Substitutions in a minibinder against an Auritidibacter DUF732 protein

The surface under study belongs to a DUF732 domain-containing protein from Auritidibacter, and the target sequence may be just one domain of it. The patch is mostly helical, mixes nonpolar and charged side chains, and takes in a loop and the C-terminal tail. Every structure and binding outcome below is computed, not measured.

Target: MRLRHLSLITLATGLALTGCSSGGDDALEDSCEQLQGLPEPADEGFIEQAEEIKNNASDEQLRHGIDQVISMAEILEDHRTGDTSDTDAYAEVVELADDDEFVDGMTYLQDHCEVQF

Starting binder: SEEDTERLLSIIRRALRHLRRKIKENGDERAQRKFHVLIRFARFIDDDVEDELEEILEEFEELLQ

Computed backbone of the complex, before any changes:
Amino acid sequence: MRLRHLSLITLATGLALTGCSSGGDDALEDSCEQLQGLPEPADEGFIEQAEEIKNNASDEQLRHGIDQVISMAEILEDHRTGDTSDTDAYAEVVELADDDEFVDGMTYLQDHCEVQF
Amino acid sequence: SEEDTERLLSIIRRALRHLRRKIKENGDERAQRKFHVLIRFARFIDDDVEDELEEILEEFEELLQ
């Protein structure tokens, strides 16, 4: 009885992986859906997940935008871990929010991927 | 702490006043986007400032109308 259960689980896992590999021609839309699934930028795990999405993305503007939101999330992480004071963290957020490169990257993500961050 | 909260708000209010001036002078769409980014991310640093951030957002929306 347990041996049949294990075999059934293995087959189901294999079918799911095969199904996922067939959506390659809409890589930008796939990356956008992954971005919409990210946790809050201040949450643990955001940077790791965002870097995975960036590394799989082929669109240069998308990768640039993801890099910009990662830069903001790094400021938030340094504050969360106690590496920066509240005042220093806010000063860094204000400075990055005023950066044209950051604003351009965030605008691209918001316009093309409908992200809420 | 209340001292840390007031310091945070002073940084945000200075940035808001600077960008508000740019918006009034030129209708600067980029300055509007910078305000939105600032407010969205600043709240993650200190939950205690959330009511003050809502006030800042309302002032920003009034400026746009």

The binder has 65 residues in three helices and begins without a reliably predicted pose. Each step makes substitutions in the reference, meaning the best binder so far.

Step 1. I11V/A15V shrinks one side chain and enlarges another in helix 1, where neither has known contacts. Think of it as a neutral pair for predicted binding. These conservative changes yield no dependable pose, and the reference stays.

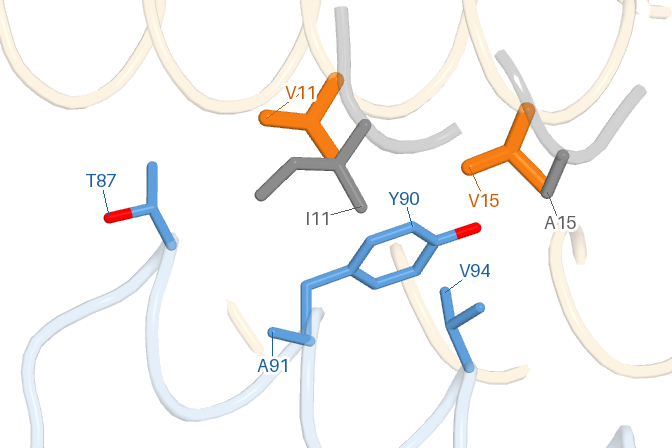
Binder I11V/A15V near target Y90 and V94, with old side chains gray, new ones orange and target residues blue. Dashes in these pictures mark polar contacts in a single prediction; the description keeps to bonds found in a majority of the models.

Step 2. I12V/A42G/I45V trims one side chain in helix 1 and two in helix 2, none with established contacts. Were the binder to take it on, the predicted result would be a loss of binding. The pose is still unresolved, so contacts offer no explanation, though glycine can weaken a helix.

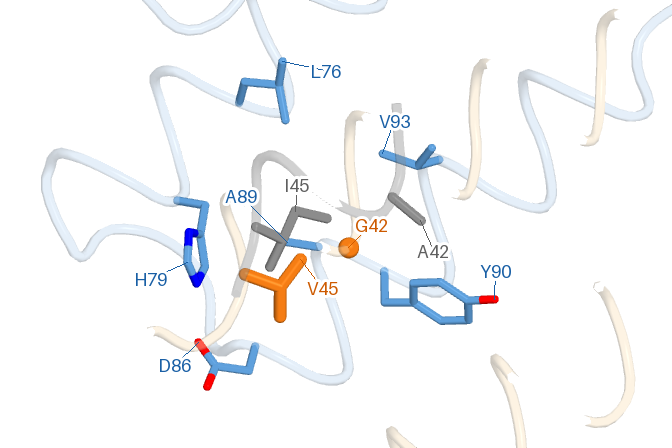
Binder I45V and A42G near target L76, H79, Y90 and V93.

Step 3. L8F/R40N/F44S adds an aromatic ring to helix 1 and replaces two large helix 2 side chains, again without known partners, with small polar ones. The predicted effect is strongly favorable, and this becomes the reference. A defined pose appears: binder F8 nestles against target I75, L76, H79 and V93, binder N40 hydrogen-bonds to target Q110, and binder S44 meets target P41 and F117. The ring plausibly anchors helix 1 while the smaller residues let helix 2 settle, but their shares cannot be separated.

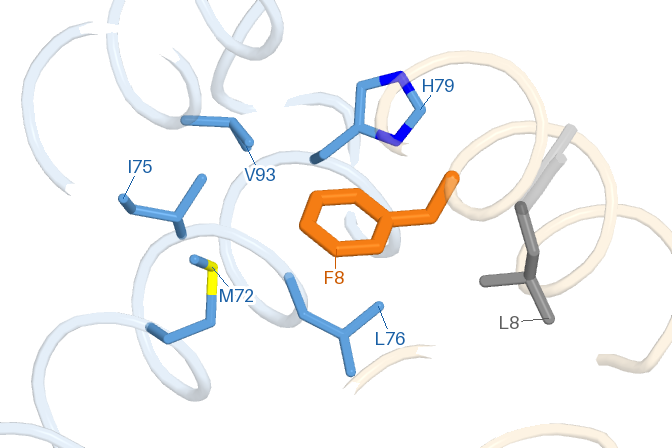
Binder L8F among target M72, I75, L76, H79 and V93, with the two designs superimposed.

Step 4. D4H/R7E alters helix 1, where D4 lies against target R80, and R7 rests on target H79 and forms a salt bridge with target D86. Predicted engagement likely remains steady, so the reference stays. Binder H4 still meets target R80, while binder E7 only grazes target H79. The salt bridge is gone and appears dispensable here.

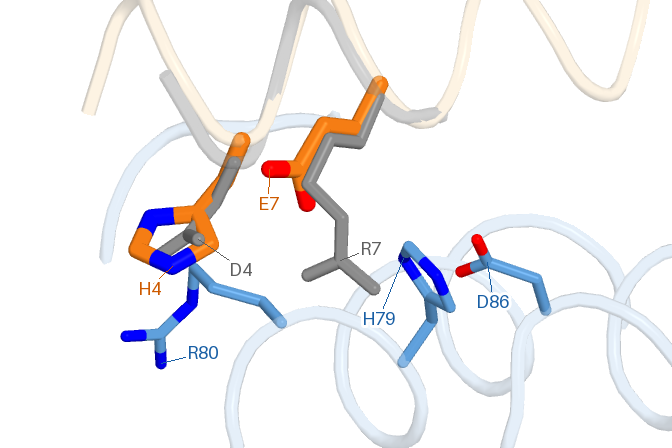
Binder D4H/R7E beside target H79, R80 and D86.

Step 5. H18Y/I45V changes H18 in helix 1, which touches target V94, and I45 in helix 2, which contacts target P41 and A42. Predicted affinity is lower than the reference's. Binder Y18 keeps its partner, but binder V45 merely brushes target E40, A42 and L76, and binder L38 shifts from target A97 to V93. Looser packing by the shorter valine may be the cost.

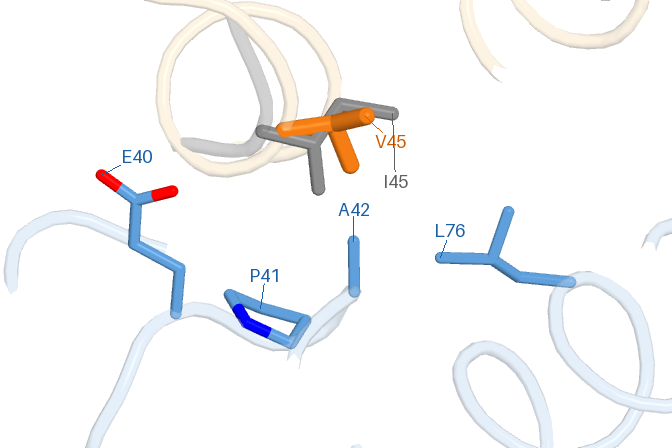
Binder I45V beside target E40, P41, A42 and L76.

Step 6. D4Q/I11W/K34H replaces D4, next to target R80; I11, seated among target H79, A89, Y90 and V93; and K34 in helix 2, salt-bridged to target D98. Swap these in and the modelled binder ends up much weaker. No reliable pose survives. Tryptophan may overfill the isoleucine's space, and mostly uncharged histidine is a poor partner for aspartate.

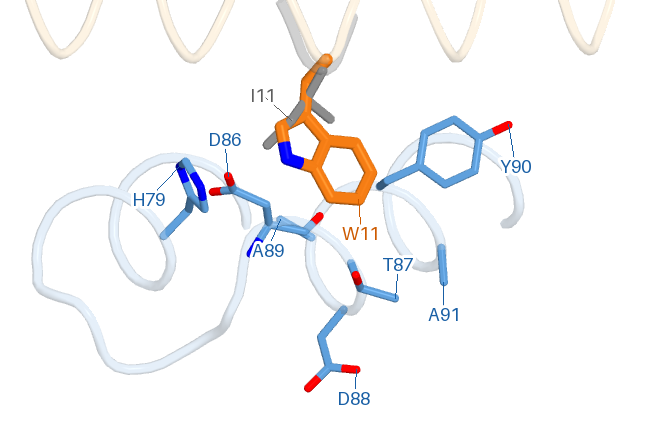
Binder I11W near target H79, D86, A89 and Y90, with the two designs superimposed.

Step 7. R7K/K22A/F41L changes R7, at target H79 and D86; K22, just within reach of target D98; and F41 in helix 2, packed against target P41, M72 and L76. Think of it as a major downgrade to predicted binding, with no trustworthy pose. Since position 7 accepted glutamate earlier and K22 contributes little contact, the lost ring is the leading suspect.

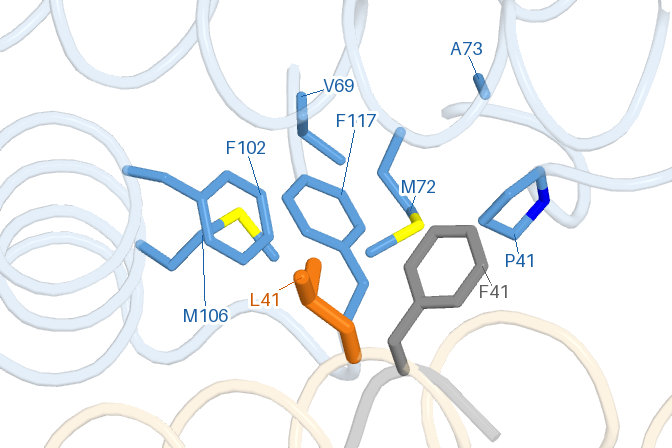
Binder F41L near target P41, V69, M72 and F102, with the two designs superimposed.

Step 8. R7L/I11D makes R7, the partner of target H79 and D86, nonpolar, and puts an acid in place of I11, which sits by target Y90 and V93. Were the binder to take it on, the result would be a severe loss of predicted binding. The binder docks differently, and neither new residue holds a contact. The expense of burying a carboxylate at position 11 probably disfavors the earlier pose.

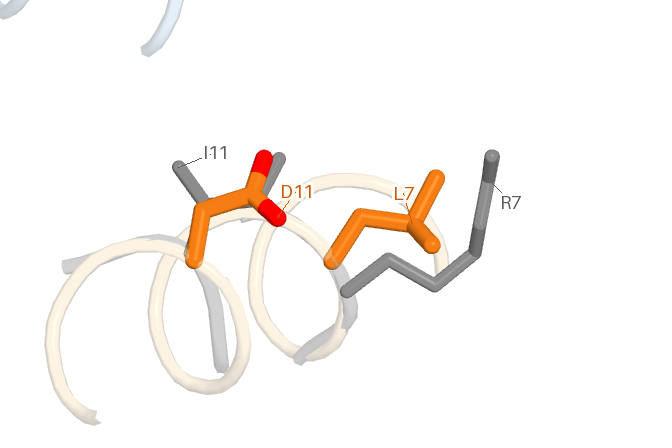
Binder R7L/I11D, with the two designs superimposed.

Step 9. R14D/E62A reverses the charge of R14, which leans on target Y90 from helix 1, and truncates E62 in helix 3, which has no lasting contact. The computed effect is neutral, and the reference stays. Binder D14 still meets target Y90 and binder A62 remains clear of the interface, suggesting that neither original charge is needed.

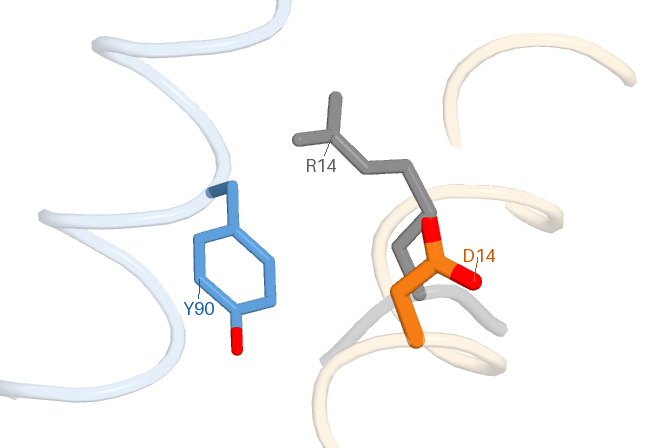
Binder R14D beside target Y90.

Step 10. K34D/L38I alters helix 2, where K34 pairs with target D98 and L38 contacts target A97. Predicted engagement likely fades sharply, and the pose becomes uncertain. Aspartate would face a like charge where lysine found an opposite one, although the different branching of isoleucine could also disturb packing.

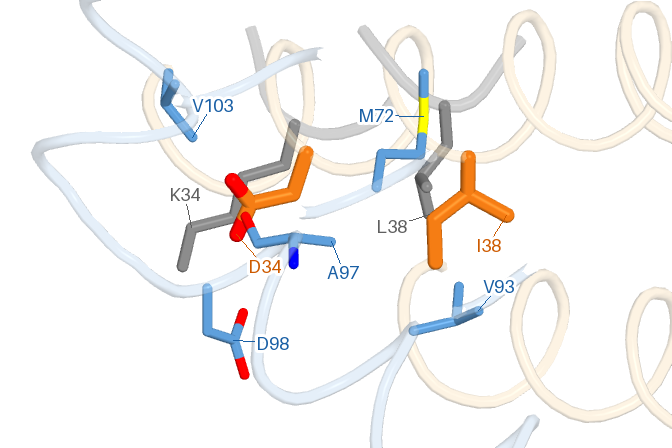
Binder K34D/L38I near target V93, A97, D98 and V103.

Step 11. T5S/S44K changes T5 in helix 1, which skims target A42, and S44 in helix 2, which touches target P41 and F117. Predicted affinity is far below the reference's. Binder S5 behaves like the threonine, but binder K44 loses target F117, and binder F8 lets go of target I75 and H79. A long side chain at position 44 may lever the binder out of place.

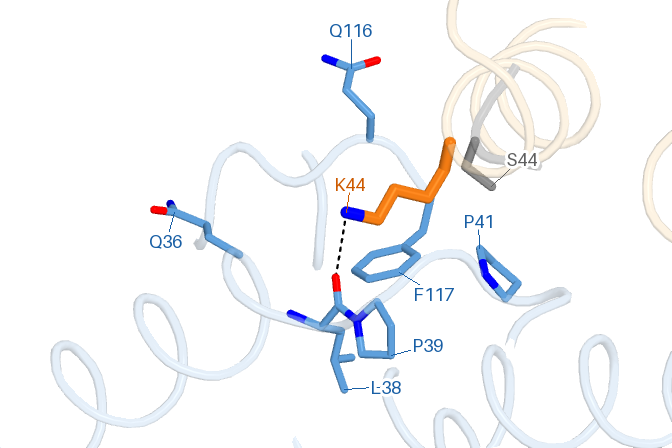
Binder S44K near target P41, Q116 and F117.

Step 12. H18Y/D47S replaces H18, against target V94, and D47, a residue in the loop after helix 2 with no stable contact. Swap these in and the modelled binder ends up stronger, becoming the reference. Binder Y18 keeps target V94 and adds a hydrogen bond to target D98, whose backbone now also bonds to binder K34. Binder S47 hydrogen-bonds to target E40, in part through backbone. Serine plausibly suits that acidic neighbor better than aspartate. Tyrosine made no such bond to target D98 in step 5, so its value may depend on context.

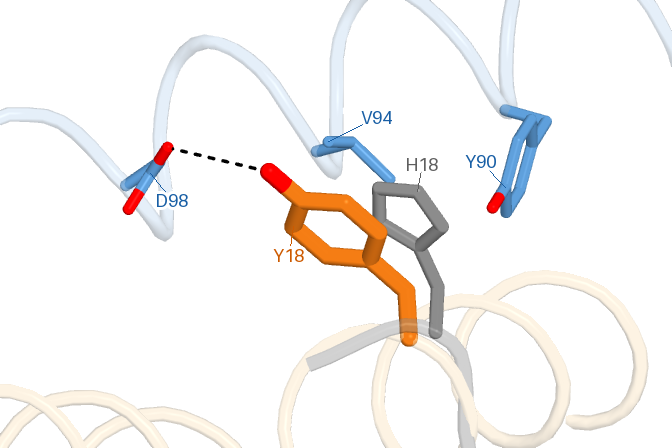
Binder H18Y beside target Y90, V94 and D98.

Step 13. S1R/F8K/K22L changes the terminal S1, which grazes target R80; F8, against target I75, L76, H79 and V93; and K22, now salt-bridged to target D98. Think of it as a steep downgrade to predicted binding. No dependable pose remains. Lysine at position 8 would push a charge into a largely nonpolar patch, and the lost salt bridge may add to the damage.

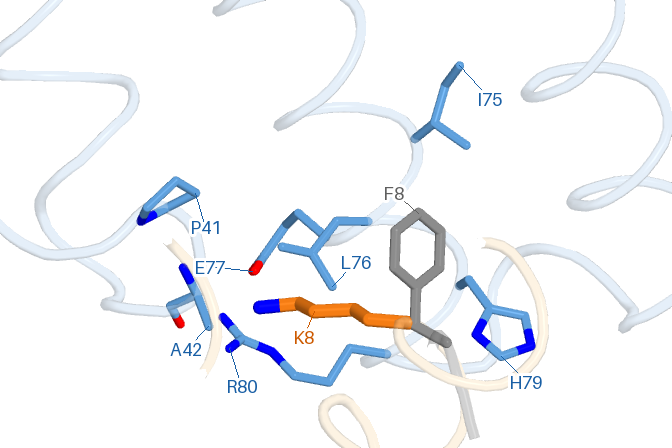
Binder F8K near target I75, L76, H79 and R80, with the two designs superimposed.

Step 14. I45V/D46R replaces I45, which contacts target L76 and shares a backbone hydrogen bond with target A42, and the loop residue D46, which touches target A42 close to the like-charged target E40. Were the binder to take it on, predicted binding would drop heavily. Binder V45 makes only glancing contacts, and binder R46 finds no steady partner despite its complementary charge. Binder Y18 and K34 also lose their hydrogen bonds to target D98, suggesting that the disturbance spreads.

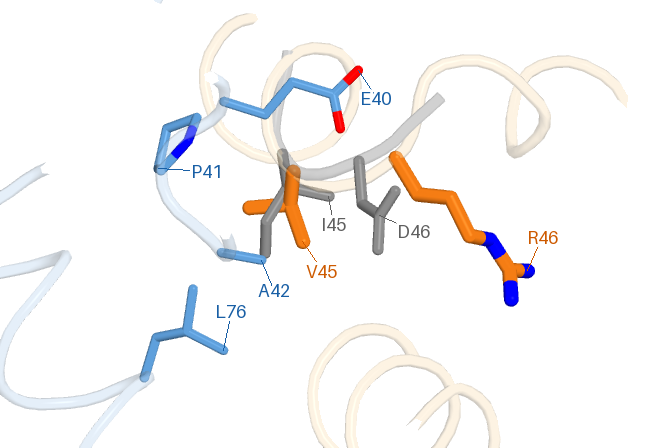
Binder I45V/D46R beside target E40, P41, A42 and L76.

Step 15. T5V/D46R changes T5, lightly touching target A42 and R80, along with D46, by target E40 and A42. The predicted effect is strongly unfavorable. Binder V5 still skims target A42, binder R46 again lacks a partner, and the same hydrogen bonds to target D98 disappear. With I45 intact, suspicion moves toward the arginine.

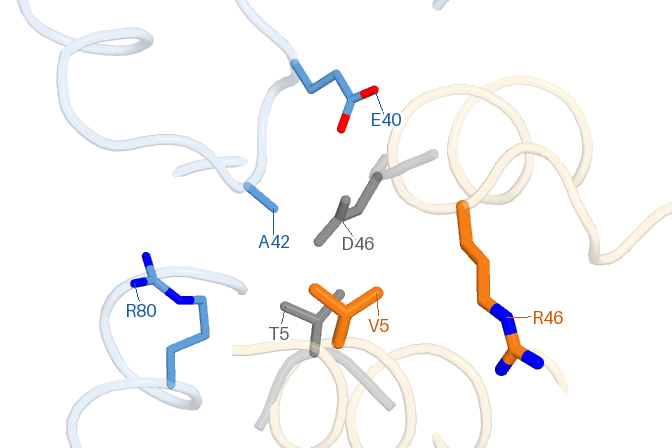
Binder T5V/D46R near target E40, A42 and R80.

Step 16. I11H/A15L/S44P alters I11, surrounded by target H79, D86, A89, Y90 and V93; A15, just reaching target Y90, V93 and V94; and S44, now against target Q116 and F117. Predicted engagement likely falls off steeply. The pose shifts: binder H11 holds no contact, binder L15 only brushes target V94, and binder P44 moves to target A42. Polarity at 11, bulk at 15 and a helix-breaking proline could each contribute.

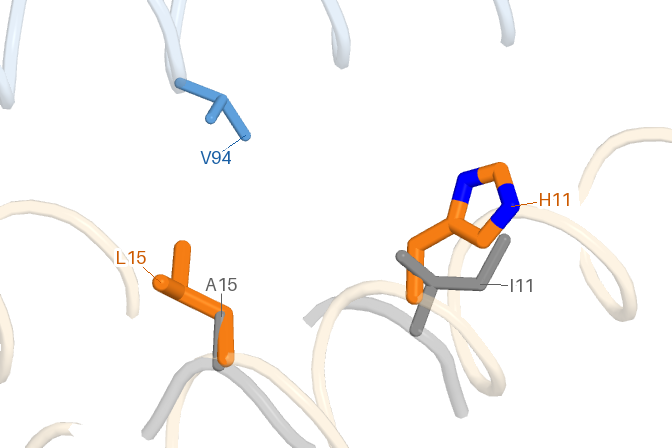
Binder I11H and A15L near target V94, with the two designs superimposed.

Step 17. R7S/A15M/K34F replaces R7, bonded to target H79 and D86; A15, at the edge of target Y90, V93 and V94; and K34, which binds target D98 and touches target V103. Predicted affinity is far lower than the reference's, with no credible pose. Phenylalanine cannot supply the lysine's salt bridge or hydrogen bond, and methionine may crowd helix 1.

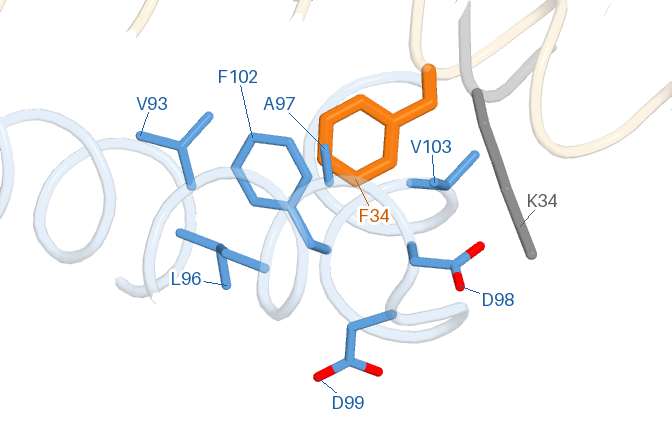
Binder K34F near target A97, D98, F102 and V103, with the two designs superimposed.

Step 18. V37T/D46R puts a hydroxyl on V37, which faces target F102, V103 and M106 from helix 2, and replaces D46, near target E40 and A42. Swap these in and the modelled binder ends up weaker. Binder T37 loses target V103, binder R46 is unpaired, and binder Y18 again gives up its bond to target D98. The recurring pattern implicates the arginine, though it is never tested alone.

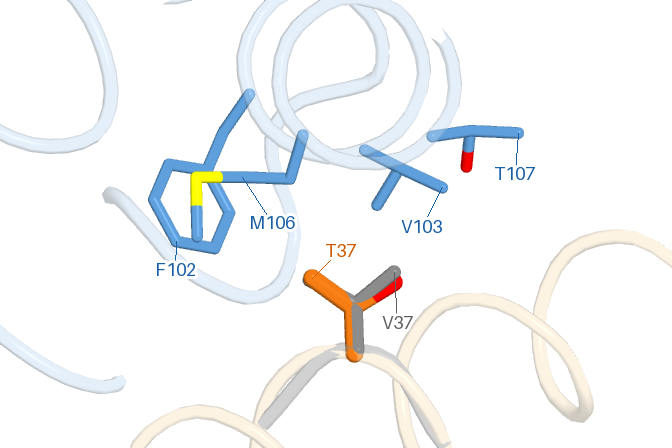
Binder V37T against target F102, V103, M106 and T107.

Step 19. R14E/F41M changes R14, resting on target Y90, and F41, now against target P41, V69 and M72. Think of it as a large downgrade to predicted binding, leaving no reliable pose. Position 14 tolerated an acid in step 9, so the likelier cause is that flexible methionine cannot stand in for the ring.

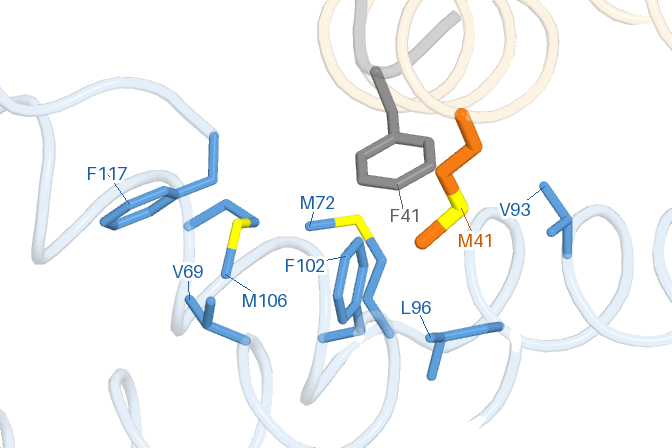
Binder F41M near target V69, M72, F102 and M106, with the two designs superimposed.

The best design overall comes from step 12 and carries L8F/H18Y/R40N/F44S/D47S. It has a confidently modelled interface and is predicted to bind far better than the start.

Final binder: SEEDTERFLSIIRRALRYLRRKIKENGDERAQRKFHVLINFARSIDSDVEDELEEILEEFEELLQ

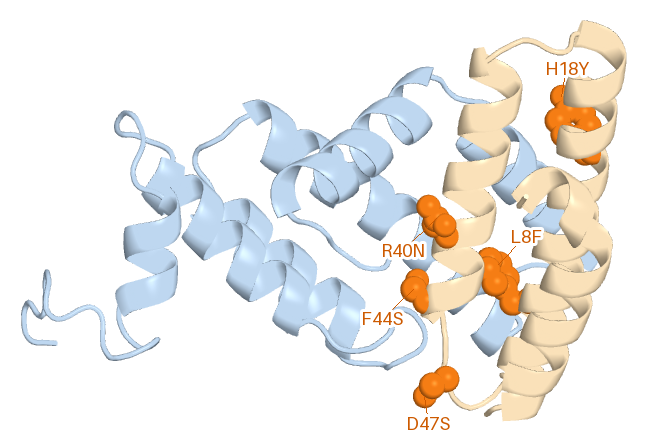
The final complex, with the target pale blue, the binder pale orange and side chains that differ from the start as orange spheres.

The predictions favor a nonpolar core on binder helices 1 and 2: an aromatic F8 against target I75, L76, H79 and V93, a medium aliphatic I11 by target Y90 and V93, and a second ring, F41, against target P41, V69 and M72. Binder V37, L38 and I45 extend this packing.

Around the core, they favor binder K34, K22 and Y18 converging on target D98, and compact polar residues along the rim: binder N40 at target Q110, binder S44 at the target's tail and binder S47 at target E40. Charge seems negotiable at binder positions 4, 7, 14 and 62.

The models argue against charge at binder position 8, polar or oversized residues at 11, bulk at 15, and long side chains or proline at 44. They also disfavor giving up binder K34 or F41, shortening I45, or placing arginine at 46, even with an acid nearby on the target. All these preferences are inferred from substitutions made in combination.